Researcher: A tryptophan sits on a strand of the target site, with charged and polar side chains nearby. What are the proteins?

Modeller: The target is a bacterial DUF2188 domain-containing protein, possibly just one domain of it, and the design is a 78-residue minibinder. Every structure and every change in binding here comes from computation, not measurement.

Researcher: The target sequence is MSKKSQHVVKGSKGGWDVKKGGGEKASRHFDTQEEAIDYGRQVAKNQKAEFYVHGRDGKIRSKDSYGNDPHPPKDKK
The starting binder is SFNIVKKLVKKLLKKLRKKLSKKDFKKVRKTVNKIVRRYERRWRAAGGSDSAKVLDMIFWRIEDAAEDAAEIIVRRSQ

What does D64L do, on the binder's third helix?

Modeller: Asp64 hydrogen-bonds to the target's Gln33 and rests against it. Leucine is predicted to impair binding severely. No reliable bound arrangement emerges, perhaps because a hydrocarbon side chain cannot supply that bond.

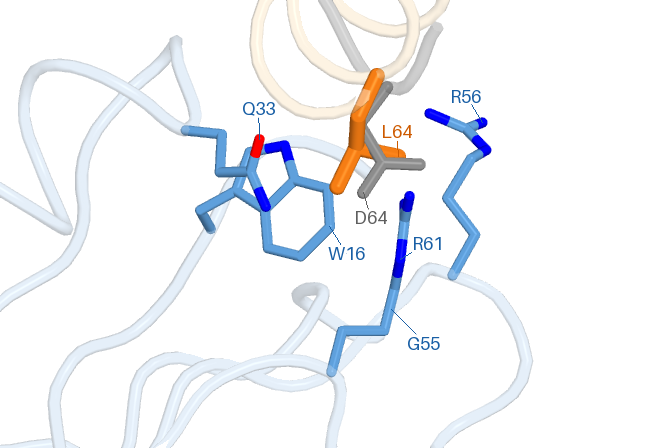
D64L near target Trp16, Gln33 and Arg56, with the old side chain gray, the new one orange and target residues blue. Throughout, dashed lines are the polar contacts of just the one model drawn; the discussion ignores those that don't recur across predictions.

Researcher: And D68F, one turn along?

Modeller: Asp68 packs against and hydrogen-bonds to target Trp16, bonds to the Gln33 backbone and forms a salt bridge with Arg56. This replacement is predicted to impair binding greatly, leaving the placement uncertain. An uncharged, bulky ring probably cannot serve those polar partners.

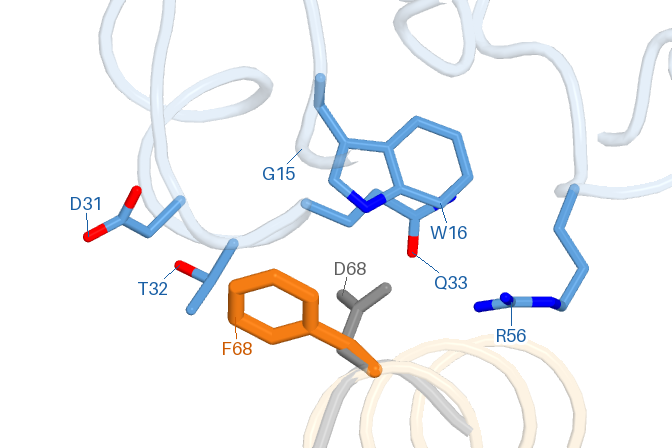
D68F laid onto the earlier pose, with target Trp16, Gln33 and Arg56.

Researcher: What about E71Q?

Modeller: Binder Glu71 makes salt bridges to target Lys10 and Arg56. The amide is predicted to impair binding sharply, and the complex is poorly defined. Glutamine is about the same size, which points to the lost charge.

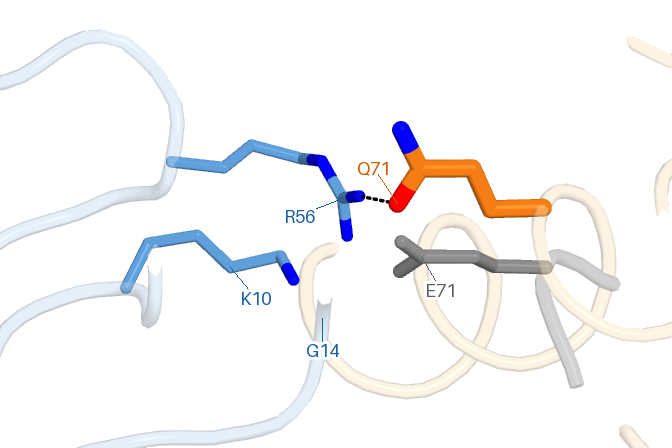
E71Q with target Lys10 and Arg56.

Researcher: How does L8K fare, on the first helix?

Modeller: Leu8 has no lasting contact with the target. Lysine is predicted to improve binding, so this design becomes the incumbent, the one later replacements build on. Lys8 also makes no steady contact, though binder Asp68 now packs against target Thr32. The contacts offer no clear explanation.

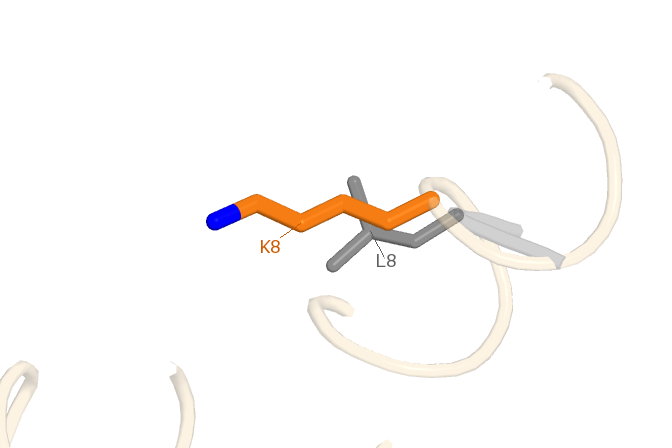
L8K, with no target residue near enough to draw.

Researcher: What happens with R75E?

Modeller: Arg75, on the third helix, pairs with Asp31 in a target loop. Reversing its charge is predicted to impair binding badly. The binder finds no dependable position, plausibly because attraction to Asp31 becomes repulsion.

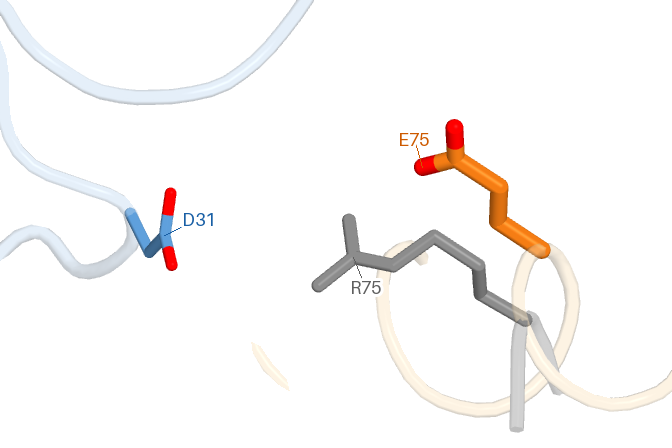
R75E with target Asp31.

Researcher: And D68G?

Modeller: In the incumbent, Asp68 engages target Trp16, Thr32, Gln33 and Arg56. Glycine is predicted to impair binding heavily, with no trustworthy complex. It removes the side chain behind those contacts and may also loosen the helix.

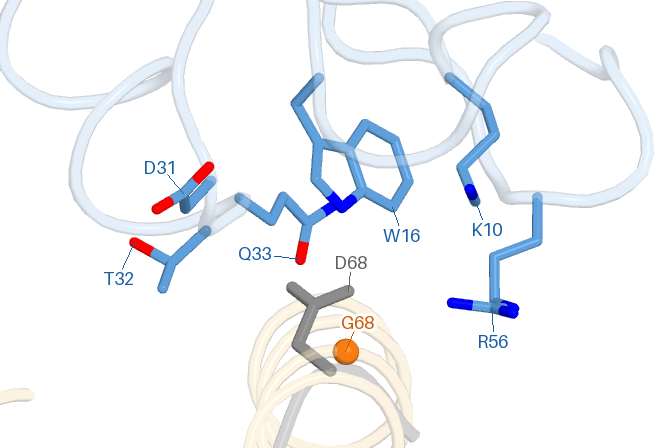
D68G with target Trp16, Thr32, Gln33 and Arg56.

Researcher: What does R61M do?

Modeller: The binder's Arg61, on its third helix, lies against target Ile37 and hydrogen-bonds to Ser62, close to the like-charged Arg41. Methionine is predicted to impair binding drastically, and the docking becomes unclear. The polar tip seems worth more than any relief from repulsion.

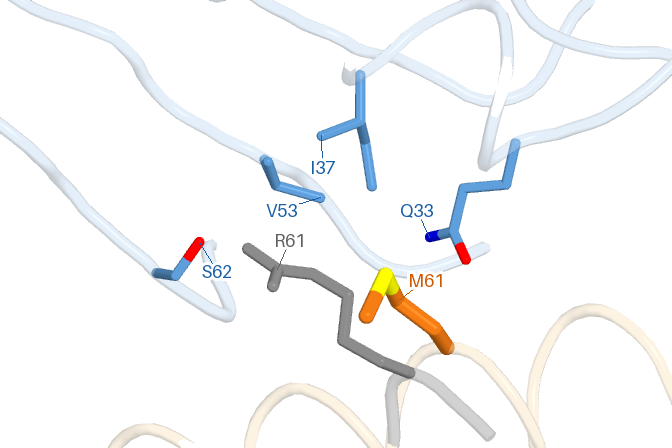
R61M with target Ile37 and Ser62.

Researcher: What about D68E?

Modeller: Asp68 holds target Trp16, the Gln33 backbone and Arg56 together. Even with the charge kept, the replacement is predicted to impair binding greatly. No convincing pose remains, suggesting that an extra methylene puts the carboxylate out of register.

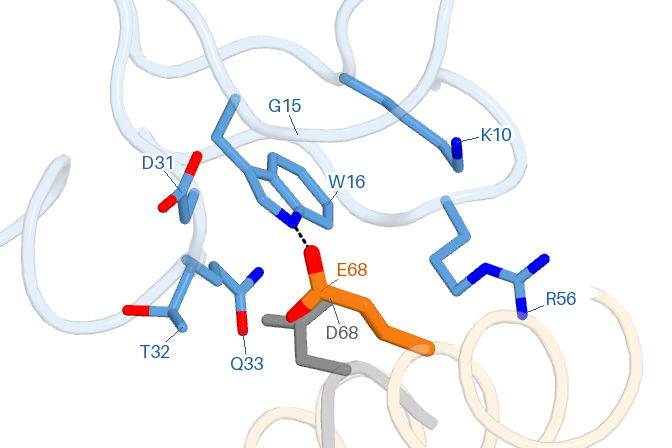
D68E with target Trp16, Gln33 and Arg56.

Researcher: And R61L?

Modeller: Binder Arg61 again gives up its place against target Ile37 and its bond to Ser62. Like methionine, leucine is predicted to impair binding severely, without a settled complex. Hydrophobic packing alone is apparently insufficient here.

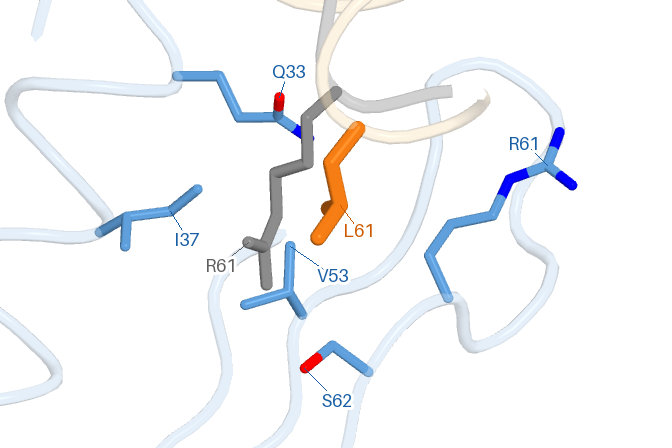
R61L with target Ile37 and Ser62.

Researcher: How about I72Q?

Modeller: Ile72, on the third helix, only grazes target Asp31 and Thr32. Yet glutamine is predicted to impair binding by a wide margin, leaving the binder's position unresolved. Such faint contacts don't account for that; isoleucine might support the binder's own fold.

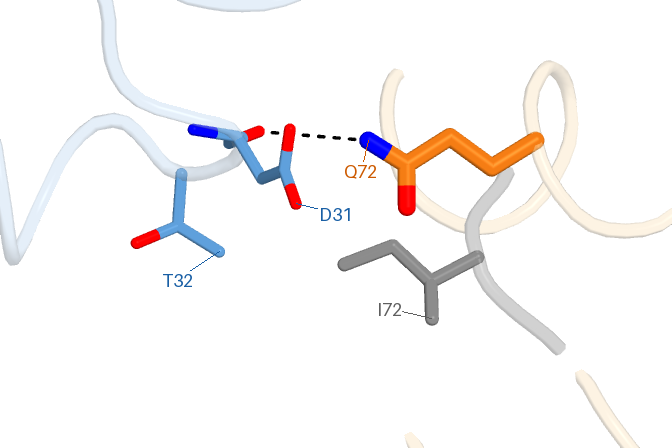
I72Q with target Asp31 and Thr32.

Researcher: What does D68P do?

Modeller: It replaces the aspartate that meets target Trp16, Thr32, Gln33 and Arg56. Proline is predicted to impair binding profoundly, and no firm pose appears. It lacks the carboxylate and probably distorts the helix too.

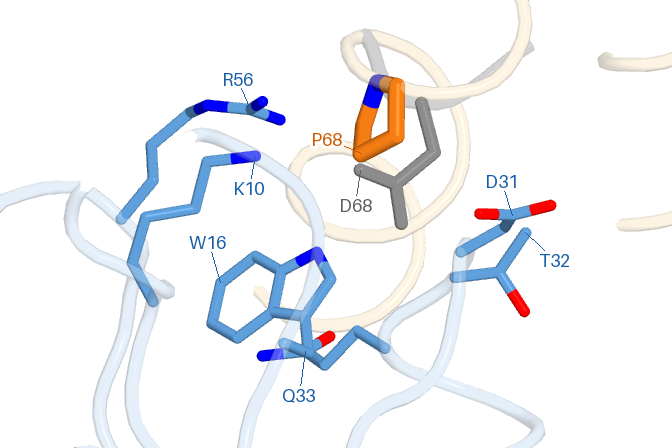
D68P laid onto the earlier pose, with target Trp16, Gln33 and Arg56.

Researcher: And D64W?

Modeller: Asp64 now nestles among target Trp16, Gln33 and Arg56, still bonded to Gln33. Tryptophan is predicted to impair binding strongly. The arrangement becomes uncertain, as with leucine, so this polar spot seems unsuited to hydrophobic bulk.

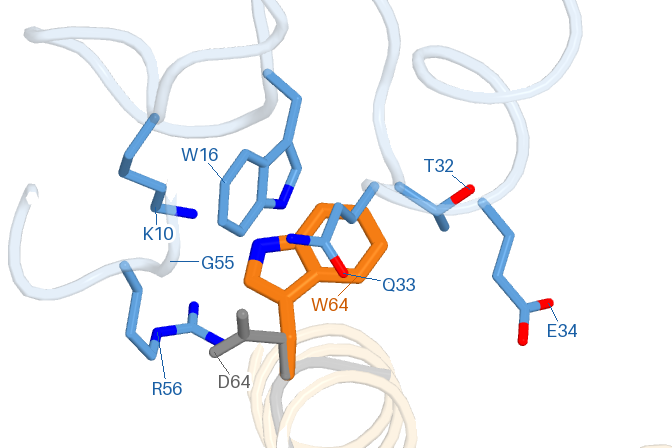
D64W laid onto the earlier pose, with target Trp16, Gln33 and Arg56.

Researcher: What about D64E?

Modeller: The same Asp64 touches target Trp16, Gln33 and Arg56. Lengthening it is predicted to improve binding, and the incumbent now carries L8K and D64E. Glu64 keeps the packing but trades the Gln33 bond for a salt bridge and backbone hydrogen bonding with Arg56, while binder Trp60 gains contact with Gln33. The extra reach probably lets the acid engage Arg56.

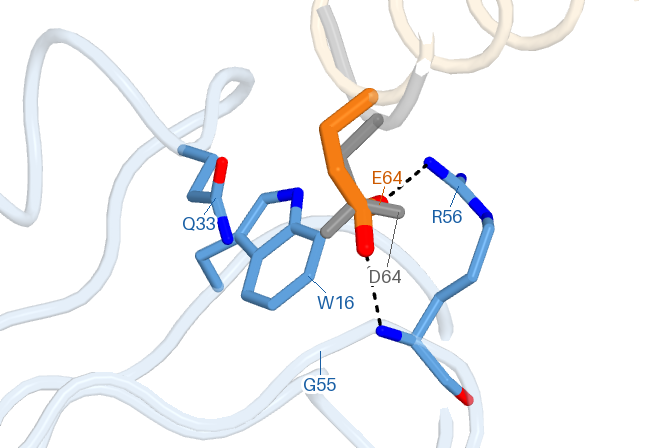
D64E with target Trp16, Gln33 and Arg56.

Researcher: How does E67L fare?

Modeller: Glu67, on the third helix, leans on target Arg56. Leucine is predicted to leave binding about the same, so the incumbent stays. It leans there too, suggesting this contact needs no charge.

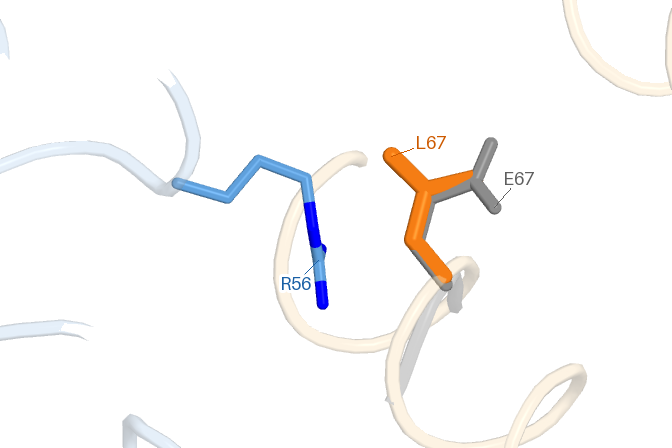
E67L with target Arg56.

Researcher: And E64S?

Modeller: Glu64 packs among target Trp16, Gln33 and Arg56, and is bonded and charge-paired to the last. Shortening it to serine is predicted to impair binding. Ser64 only hydrogen-bonds to Gln33, and binder Glu67 picks up a salt bridge with Arg56. That apparently cannot make up for the lost packing and bonds.

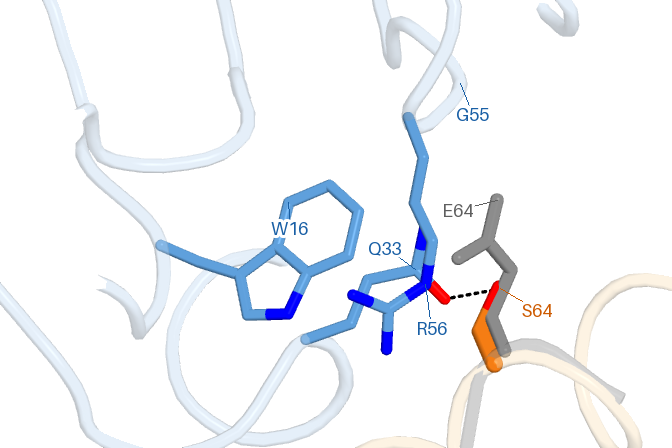
E64S with target Trp16, Gln33 and Arg56.

Researcher: What does M57Q do?

Modeller: Met57, on the third helix, just brushes the target's Arg61 and Ser62. Predicted binding is essentially unchanged, and methionine is retained. Gln57 skims Ser62 alone, so this edge position probably contributes little.

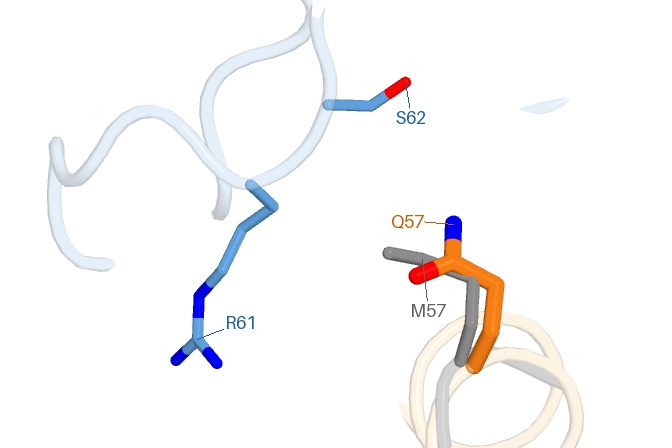
M57Q with target Arg61 and Ser62.

Researcher: What about Y39W, on the second helix?

Modeller: Tyr39 hydrogen-bonds to target Glu34. Tryptophan is predicted to improve binding and joins the incumbent. Trp39 itself hardly reaches Glu34, whose salt bridge with binder Arg38 is lost while one with binder Arg61 forms. The benefit may come indirectly from that exchange.

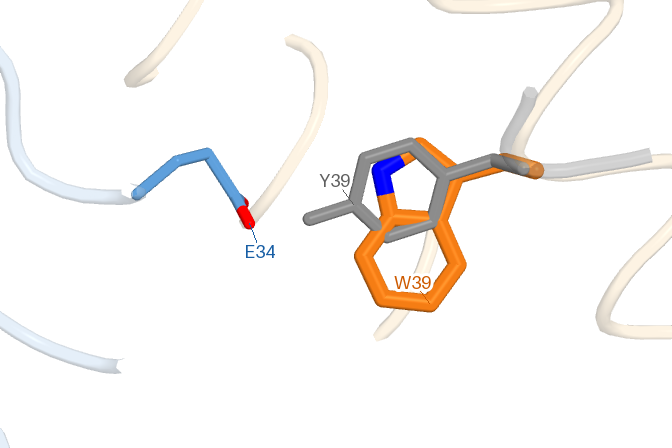
Y39W with target Glu34.

Researcher: And F59Y?

Modeller: Phe59, on the third helix, makes no persistent target contact. The added hydroxyl is predicted to make little difference to binding and is not kept. Tyr59 stays clear of the target as well. Binder Glu71 loses its bridge to target Arg56, for no evident reason.

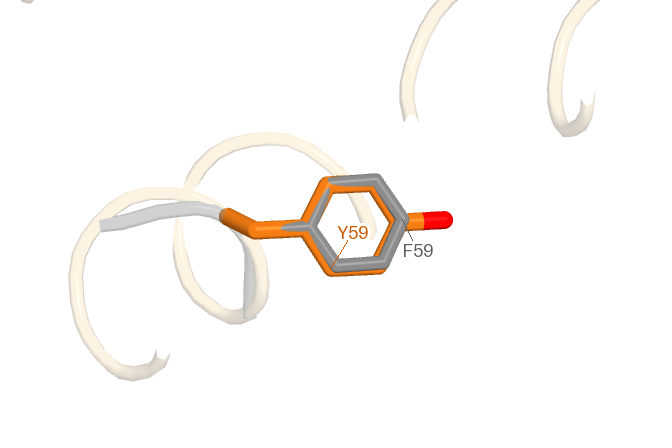
F59Y, with no target residue near enough to draw.

Researcher: How does E71L fare?

Modeller: In the incumbent, Glu71 bridges target Lys10 and Arg56. Leucine is predicted to impair binding. It makes only glancing contact with Arg56, again implicating the lost charge. The penalty is milder than glutamine's, but the designs differ elsewhere, so the two cannot be ranked directly.

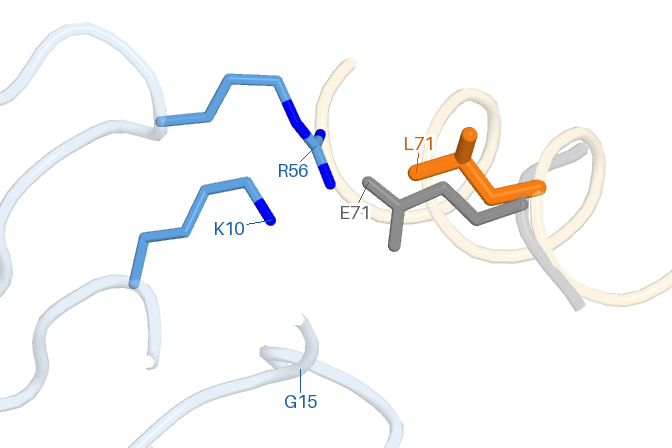
E71L with target Lys10 and Arg56.

Researcher: Which design comes out best overall?

Modeller: The one with L8K, D64E and Y39W. It is predicted to bind far better than the start, with a confidently modelled interface.

Its sequence is SFNIVKKKVKKLLKKLRKKLSKKDFKKVRKTVNKIVRRWERRWRAAGGSDSAKVLDMIFWRIEEAAEDAAEIIVRRSQ

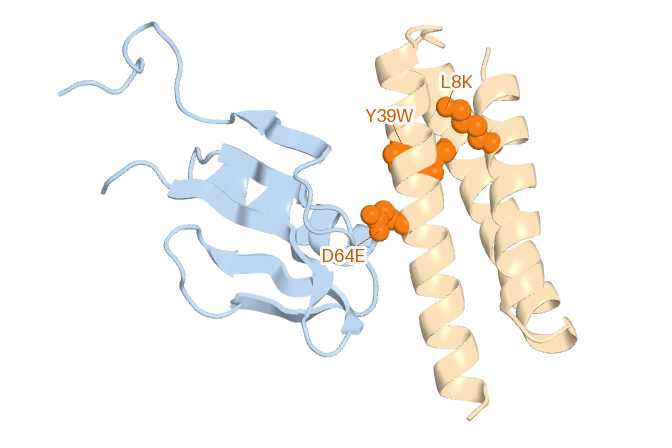
The final complex, with the target pale blue, the binder pale orange and side chains that differ from the start as orange spheres.

Researcher: So what does this target want from a binder?

Modeller: The predictions favor a row of acids along the binder's third helix, facing target Trp16, Arg56 and Lys10. Length matters as well as charge: glutamate at 64 to reach Arg56, aspartate at 68 to fit Trp16 and the Gln33 backbone, and glutamate at 71 for Lys10 and Arg56.

They also favor arginine at binder position 61, against target Ile37 and Glu34, and at 75, where it can meet Asp31. Binder Trp60 covers the target's Gln33, Val53, Gly55 and Arg61, though no trial tests it. Lys8, Trp39 and Ile72 are preferred despite little direct contact, while 57, 59 and 67 tolerate the replacements tried.

The predictions argue against hydrophobic side chains at 61 or 64, serine at 64, neutralizing 71, reversing the charge at 75, and replacing Asp68, even with glutamate.